The site addressed here, on a bacterial DUF4440 domain-containing protein, poses a chemical problem: much of it is made of methionines and prolines, which offer few hydrogen-bonding groups, yet polar and charged side chains lie among them. A binder has to fit both kinds of surface, across helices and loops.

The target sequence: MRPGHTLPILLAAALGCQAAPATDTSAEAKQAIDAADANWARLTAAGHADSLAELYHANGVMLPPNMPPVHGREAIRAFMTTMNSMSSPPPVLRVWAESVWASGPHALELGRWHFAWPAAAKRPPGAPAADSGKYIVRWVQENGRWLMAQDIWNSDVALPMAPAPTPKKS

The starting design, an 83-residue minibinder: MKEAYENFLTALSKVIDAAEEDEGSYGALYIILERAGPVIARARAALNGDDDDDDDYMSEEELEEYLEEWEEYLEDLLEALQQ

Here is the predicted structure of the unmutated complex.
């Protein structure tokens, strides 16, 4: 009985379980996601809440900071419509993907965002004129379309602990 | 100041009620509630005679104007939500 015959058999079995390398679609996914992000920014500036909601998967989930998750495209549409009511005119959004990893019909995006509101915008008293932060989105591809399945974000800046003062001077 | 605070709370309550039936709409209002909490706390302290010793905070008159600005914003928001 020779131990060497057992080792080659075990090694061959391990090699047969290797994952196929042909599923890296990161470059193609990044191009599509960059285009979707540009469309997102355009729709945000236009105040098109219904169109923004359609970029989510039907069972998509938003994970906003400091609140419970929002489940499904219908609730996400209501969230976006209400957000549009909180600022008139809508903010200018910049969004950019820093990294995209994709395998088959799934992608992860790590990105940054920046909102700016015009000086004349109706907003809660003391709200900042700009805000910046980061996000992770999991995308799924269905029928050639990339849809957001989970979307989590937060600001780089903590909320103030006290109300912002009324502007003191000019 | 008591009247400005009560008017603000009434406007806030109407906005909450207008959105309360929908998970998404109520969720978005968390942004308003987070900003309103400190305003409520500051106004309640002023009404209870707990003077603010920090010179960087609003005077009672400035706080009253701030509450009136909040009420106006919330009334405009309520109109938008009901369209």
């Amino acid at each position: 009985m020779r131990p060497g015959h057992t080792l080659p058999i075990l090694l061959a079995a391990a090699l047969g379980c290797q994952a196929a390398p042909a599923t890296d679609t990161s470059a193609e996914a990044k191009q599509a996601i960059d285009a979707a992000d540009a469309n997102w920014a355009r729709l945000t500036a236009a105040g098109h809440a219904d169109s923004l909601a359609e970029l989510y998967h039907a069972n998509g989930v938003m994970l906003p900071p400091n609140m419970p998750p929002v489940h499904g495209r219908e609730a996400i549409r209501a969230f976006m419509t209400t957000m549009n009511s909180m600022s008139s005119p809508p903010p200018v959004l910049r969004v950019w993907a820093e990294s995209v990893w994709a395998s088959g019909p799934h992608a992860l995006e790590l990105g940054r965002w920046h909102f700016a509101w015009p000086a004349a915008a109706k907003r809660p008293p003391g709200a900042p004129a700009a805000d910046s932060g980061k996000y992770i989105v999991r995308w799924v591809q269905e029928n050639g379309r990339w849809l957001m399945a989970q979307d989590i974000w937060n600001s780089d800046v903590a909320l103030p602990m006290a109300p912002a003062p009324t502007p003191k001077k000019s | 100041m008591k009247e400005a605070y009560e008017n603000f709370l009434t406007a806030l309550s109407k906005v909450i009620d207008a959105a309360e039936e929908d998970e998404g709409s109520y969720g978005a209002l968390y942004i308003i509630l987070e900003r309103a909490g400190p305003v409520i706390a500051r106004a309640r302290a002023a009404l209870n005679g707990d003077d603010d010793d920090d010179d960087d905070y609003m005077s009672e008159e400035e706080l009253e104007e701030y509450l009136e600005e909040w009420e106006e914003y919330l009334e405009d928001l309520l109109e938008a939500l009901q369209q």

The binder meets the target mainly through its second and third helices. Each variant makes one replacement in the parent, meaning the best design so far, and is compared with it. All structures and binding effects described here are computed, and none has been measured.

## L77E

Binder L77, in helix 3, rests against target S85 and M86. Suppose L77E were present: would the binder be predicted to become poorer?

Yes, much poorer. The variant cannot be placed on the target with confidence. Leucine suits a methionine neighbor, whereas glutamate probably pays to shed water there without gaining a charged partner. The parent stays.

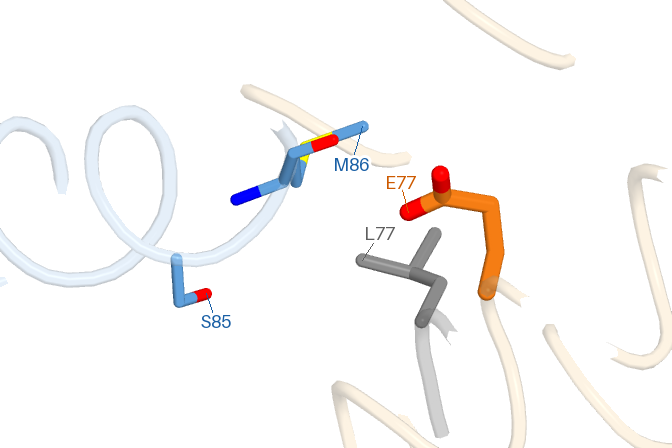
L77E beside target S85 and M86, with the old side chain in gray, the new one in orange and target residues in blue. Here and below, any dashes link polar atoms that lie close in one sampled model; the text follows the consensus of the predictions, so the two can differ.

## M58Q

Binder M58 lies in a loop and only grazes target P165 and T166. Is the M58Q variant predicted to bind more strongly than the parent?

No, the two are about equivalent. Glutamine makes no lasting contact, but the methionine seems to have had little to lose in this pose. The replacement is not kept.

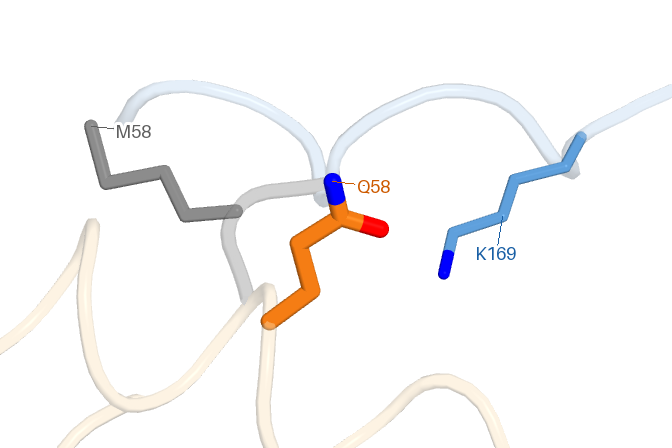
M58Q with target K169, the old binder laid onto the new pose.

## E62N

Binder E62, in helix 3, just brushes target T166. Would E62N be considered an affinity-maturing change in the model?

No, predicted affinity stays about flat. Asparagine has no consistent contact with the target, which suggests that neither the charge nor the reach of glutamate matters much here. The parent is unchanged.

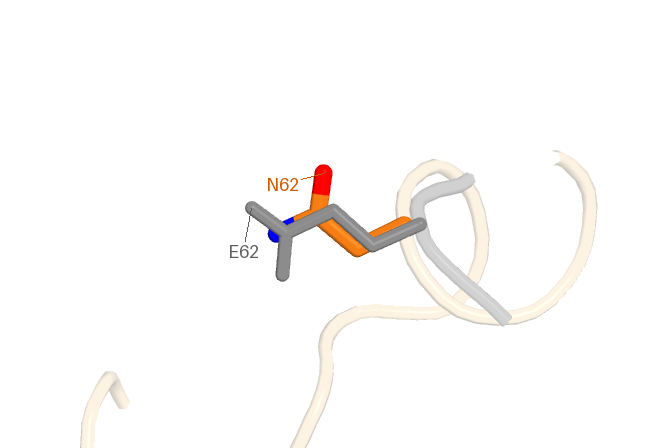
E62N, with no target residue close enough to be drawn.

## A28W

Binder A28, in helix 2, sits against F79, T82 and M83 of a target helix. Is the A28W variant expected to be a stronger binder?

No, it is predicted to be far weaker, and no reliable bound arrangement emerges. Tryptophan is chemically compatible with phenylalanine and methionine, so size is the likely problem: a space that fits a methyl group may not admit two fused rings. A28 stays.

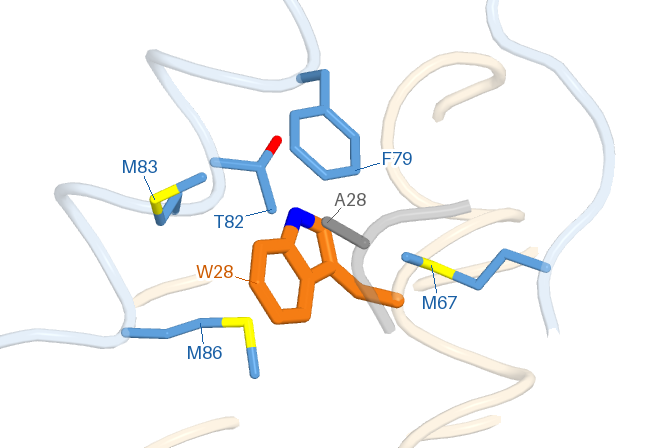
A28W with target M67, F79, T82, M83 and M86.

## E23T

Binder E23, at the start of helix 2, forms a hydrogen bond with target H71. True or false: the E23T variant is predicted to outperform the parent.

False, the two would roughly tie. The shorter threonine loses the bond and finds no regular partner. A hydrogen bond at the edge of an interface competes with water, which may be why this one seems dispensable. The parent is retained.

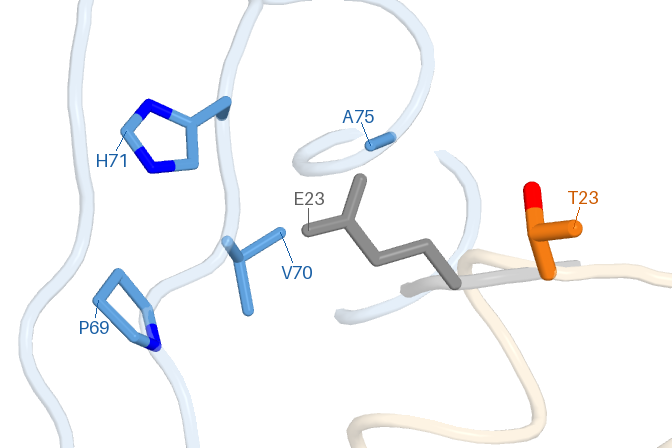
E23T with target P69, V70, H71 and A75.

## W70L

Binder W70, in helix 3, lies against P125 in a target loop. Suppose W70L were present: would the modelled binder become poorer?

Yes, poorer, and its placement on the target becomes uncertain. Proline rings sit well on flat aromatic faces. Leucine keeps the hydrophobic character but lacks that broad face, which probably explains the loss. W70 stays.

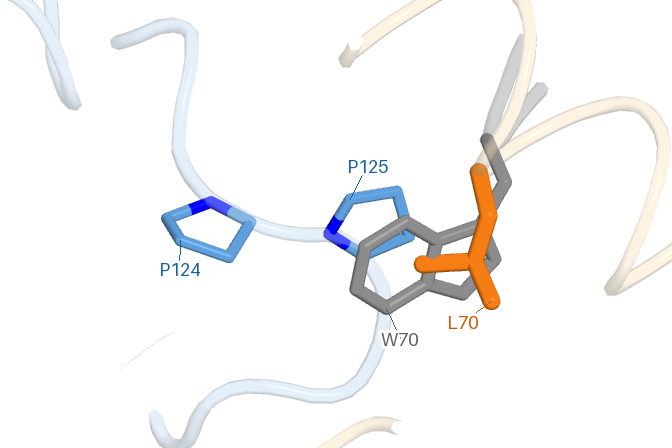
W70L with target P124 and P125.

## A28N

Binder A28, nestled against target F79, T82 and M83, now becomes asparagine. Is the A28N variant a stronger predicted binder than the parent?

No, far weaker, with no dependable binding geometry. Asparagine is much smaller than tryptophan but still larger than alanine, and it brings a polar amide to a mostly nonpolar spot. Crowding and unsatisfied hydrogen bonds could both contribute. The replacement is dropped.

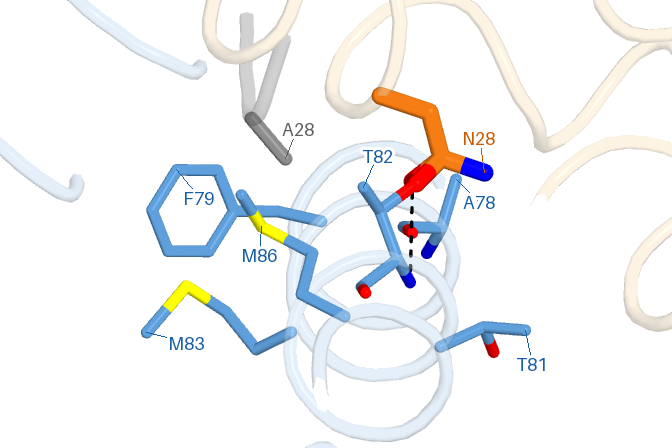
A28N with target A78, F79, T81, T82, M83 and M86.

## D22N

Binder D22, in the loop before helix 2, makes only glancing contact with target A78. Would D22N be expected to mature affinity?

No, computed affinity is about level. Asparagine grazes target A78 in the same way, so the negative charge appears unimportant. Elsewhere, binder Y66 loses its contact with target P163 at no evident cost. The parent stays.

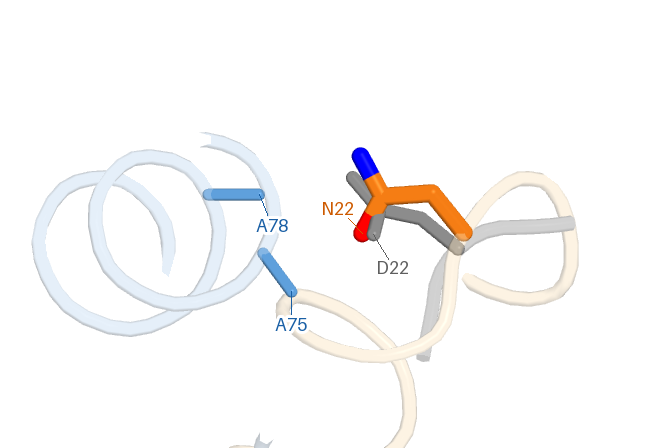
D22N with target A75 and A78.

## D22S

The same binder aspartate, at the fringe of target A78, now becomes serine. Is the D22S variant a stronger binder in the prediction?

No, it is expected to bind about as well. Serine also just reaches target A78. Three small polar residues behave alike here, probably because the position faces mostly water. D22 is retained.

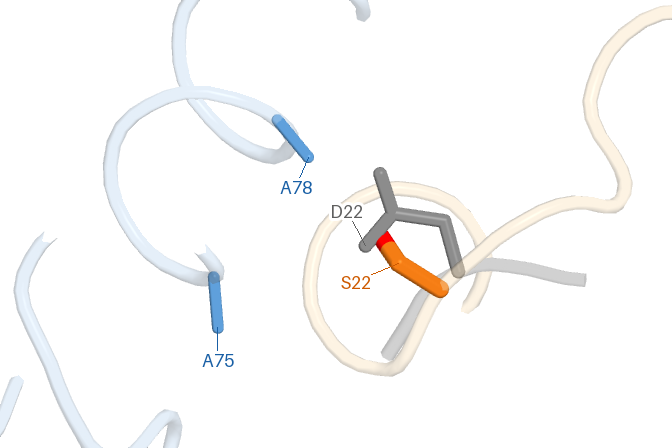
D22S with target A75 and A78.

## G24K

Binder G24, in helix 2, lightly touches target V70, A75, A78 and F79. True or false: the G24K variant would be predicted to outperform the parent.

False, it would underperform, and the model cannot settle on how it binds. Light contact need not mean spare room. Glycine probably lets the helix approach these nonpolar residues closely, leaving little space for a long, charged lysine. G24 stays.

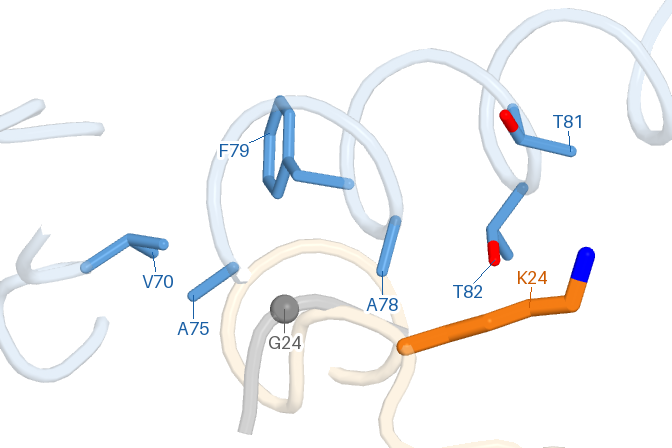
G24K with target V70, A75, A78, F79, T81 and T82, the variant laid onto the earlier design's pose.

## A28F

Binder A28, facing target F79, T82 and M83, is replaced by phenylalanine. Suppose A28F were present: would predicted binding become poorer?

Yes, poorer, though by less than with tryptophan or asparagine. Again no trustworthy complex is found. Since even a wholly nonpolar ring loses ground, limited space is the simplest explanation for all three results. The parent keeps its alanine.

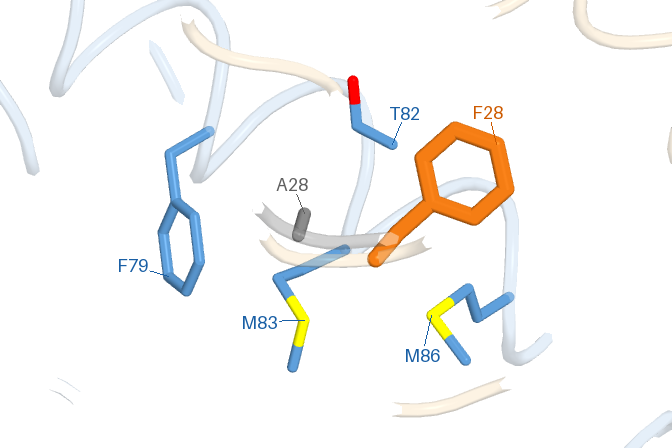
A28F with target F79, T82, M83 and M86.

## I31Y

Binder I31, in helix 2, contacts target M83. Is the I31Y variant predicted to be a stronger binder than the parent?

Yes, stronger. Tyrosine keeps the contact with target M83, extends to M86 and P124, and forms a hydrogen bond with R123. Its ring and hydroxyl seem well matched to a nonpolar gap with a polar partner at the far end, and these gains apparently outweigh the loss of binder R35's contact with target A127. The I31Y variant becomes the parent.

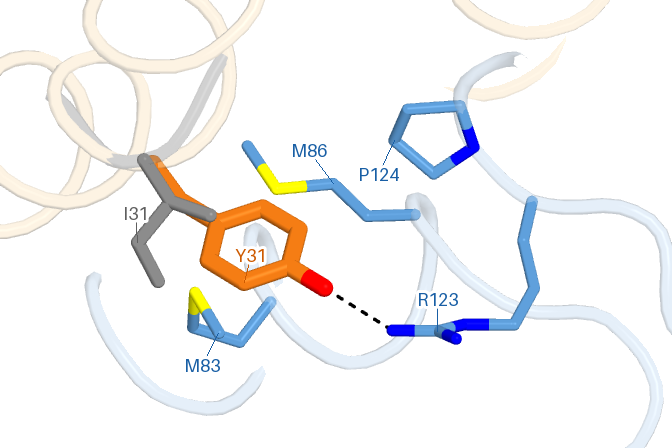
I31Y with target M83, M86, R123 and P124.

## L77E with Y31 present

In the new parent, binder L77 still lies against target S85 and M86. Would L77E count as an affinity-maturing change in this modelled background?

No, it sharply erodes predicted affinity, and once more the binder has no well-defined place on the target. The added contacts of binder Y31 apparently cannot make up for putting a charge beside the target's methionine. L77 stays.

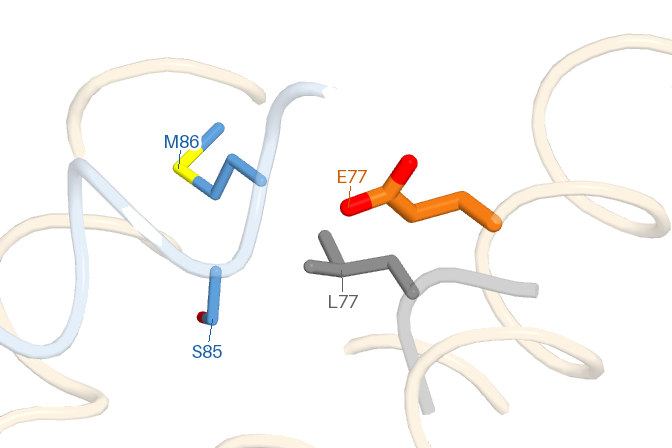
L77E with target S85 and M86.

## Y31E

Binder Y31 touches target M83, M86 and P124 and is hydrogen-bonded to R123. Is the Y31E variant expected to be a stronger binder?

No, it is predicted to be far weaker. Glutamate holds no lasting contact, the binder shifts, and binder E23 loses its contacts with target V70 and H71. One might imagine glutamate pairing with target R123, but no such salt bridge appears. The position seems to need nonpolar bulk, which both isoleucine and tyrosine supply. Y31 is kept.

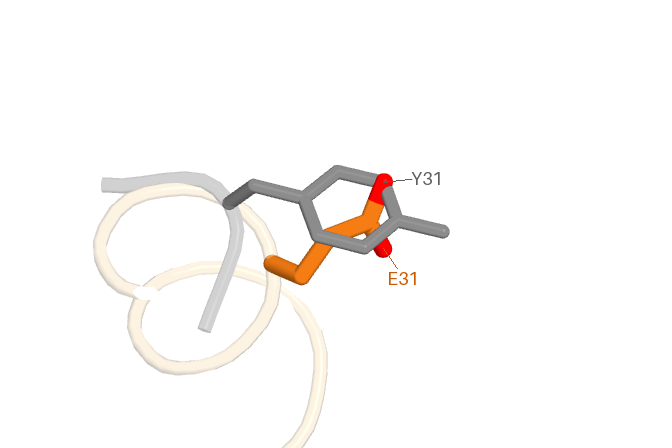
Y31E, the old binder laid onto the new pose, with no target residue close enough to be drawn.

## M58E

In the current parent, binder loop residue M58 rests on target P163. True or false: the M58E variant would outperform the parent in predicted binding.

False, it would underperform. Glutamate does not stay in contact with the target. Glutamine was tolerated earlier, but in a parent whose methionine only skimmed the surface. The cost here could come from losing a firmer contact, from adding charge to an already acidic loop, or both. M58 stays.

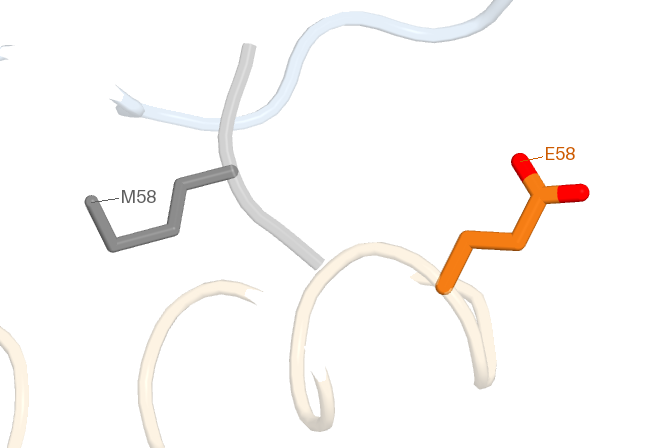
M58E, the old binder laid onto the new pose, with no target residue near enough to be shown.

## A80Q

Binder A80, in helix 3, touches target S85 only lightly in this parent. Suppose A80Q were present: would the binder be expected to become poorer?

Yes, much poorer, with no convincing placement on the target. The slight contact of alanine does not explain so large a loss, although a longer side chain might obstruct the approach of helix 3. The replacement is dropped.

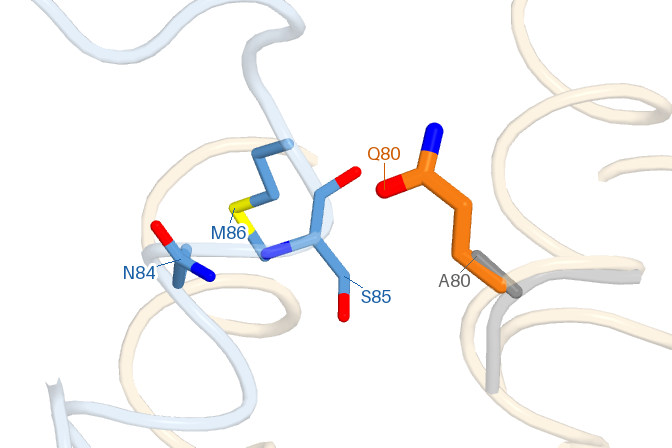
A80Q with target N84, S85 and M86, the variant laid onto the earlier design's pose.

## G27I

Binder G27, in helix 2, has only marginal contact with target M67 and F79. Is the G27I variant a stronger predicted binder than the parent?

Yes, far stronger. Isoleucine fits against target M67, P68, V70 and F79, probably filling a nonpolar hollow that glycine left empty. Replacing glycine may also steady the helix. Binder R35 gains a contact with target L159, while binder E23 loses its contact with target V70 and its hydrogen bonds to H71, in keeping with those bonds being dispensable. This variant becomes the parent, carrying both I27 and Y31.

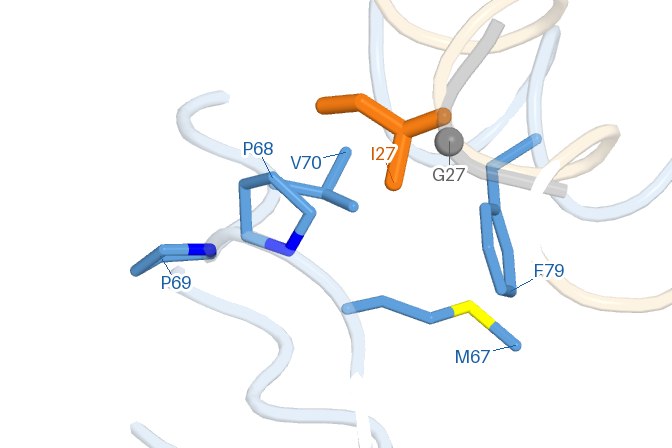
G27I with target M67, P68, P69, V70 and F79.

## D22N with I27 and Y31 present

Binder D22 still only skims target A78. Would D22N be predicted to mature affinity in this parent?

No, modelled affinity stays about flat. Asparagine makes the same faint contact, so the charge again seems to matter little. The parent is retained.

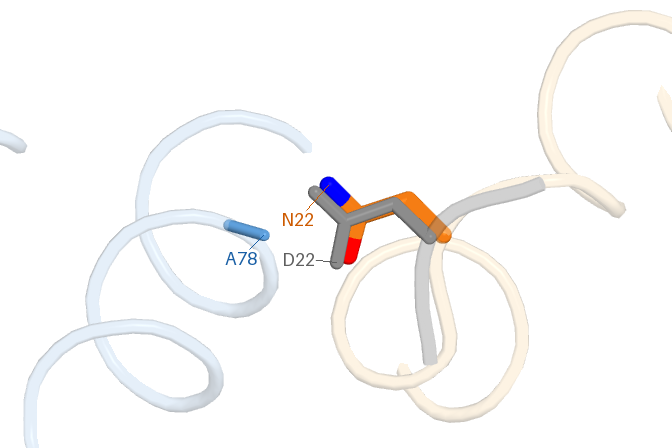
D22N with target A78.

## What this target wants from a binder

The best design overall carries I31Y and G27I. It is predicted to bind far better than the starting design, and its interface is modelled with confidence.

The final sequence: MKEAYENFLTALSKVIDAAEEDEGSYIALYYILERAGPVIARARAALNGDDDDDDDYMSEEELEEYLEEWEEYLEDLLEALQQ

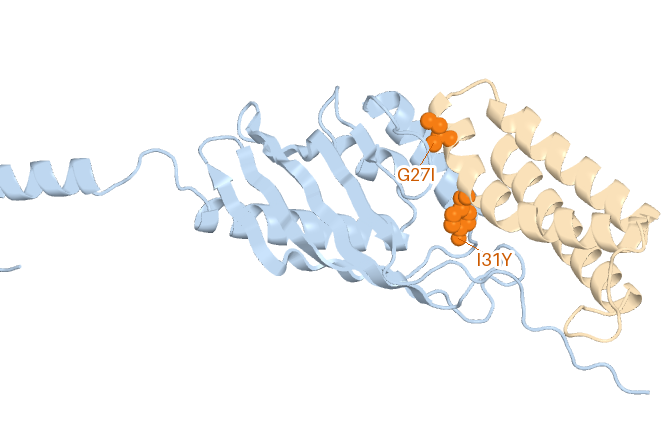
The whole final complex, with the target in pale blue, the binder in pale orange and the side chains that differ from the start as orange spheres.

On binder helix 2, the predictions favor side chains sized to the space available. Position 27 suits a branched nonpolar residue against target M67, P68, V70 and F79. Position 31 suits tyrosine, which spans target M83, M86 and P124 and bonds to R123. Close by, they favor staying small, with alanine at 28 and glycine over lysine at 24.

On helix 3, they favor tryptophan at 70 against target P124 and P125, leucine at 77 against S85 and M86, and alanine over glutamine at 80. In the binder's loop, methionine at 58 is preferred to glutamate beside target P163.

Other modelled contacts were never tested by replacement. Binder S25, E34, Y66 and Y73 form hydrogen bonds with target T82, N66, the P125 backbone and the M86 backbone, respectively, and binder D76 forms a salt bridge with target K122. Binder Y30, I32, R35 and L81 add packing. At the rim, binder positions 22, 23 and 62 accept the polar replacements tried with little predicted effect.

The predictions argue against glutamate at binder positions 31, 58 and 77, extra bulk at 24, 28 and 80, and giving up the aromatic face at 70. They favor filling the target's open nonpolar spaces while keeping side chains small wherever the fit is already close.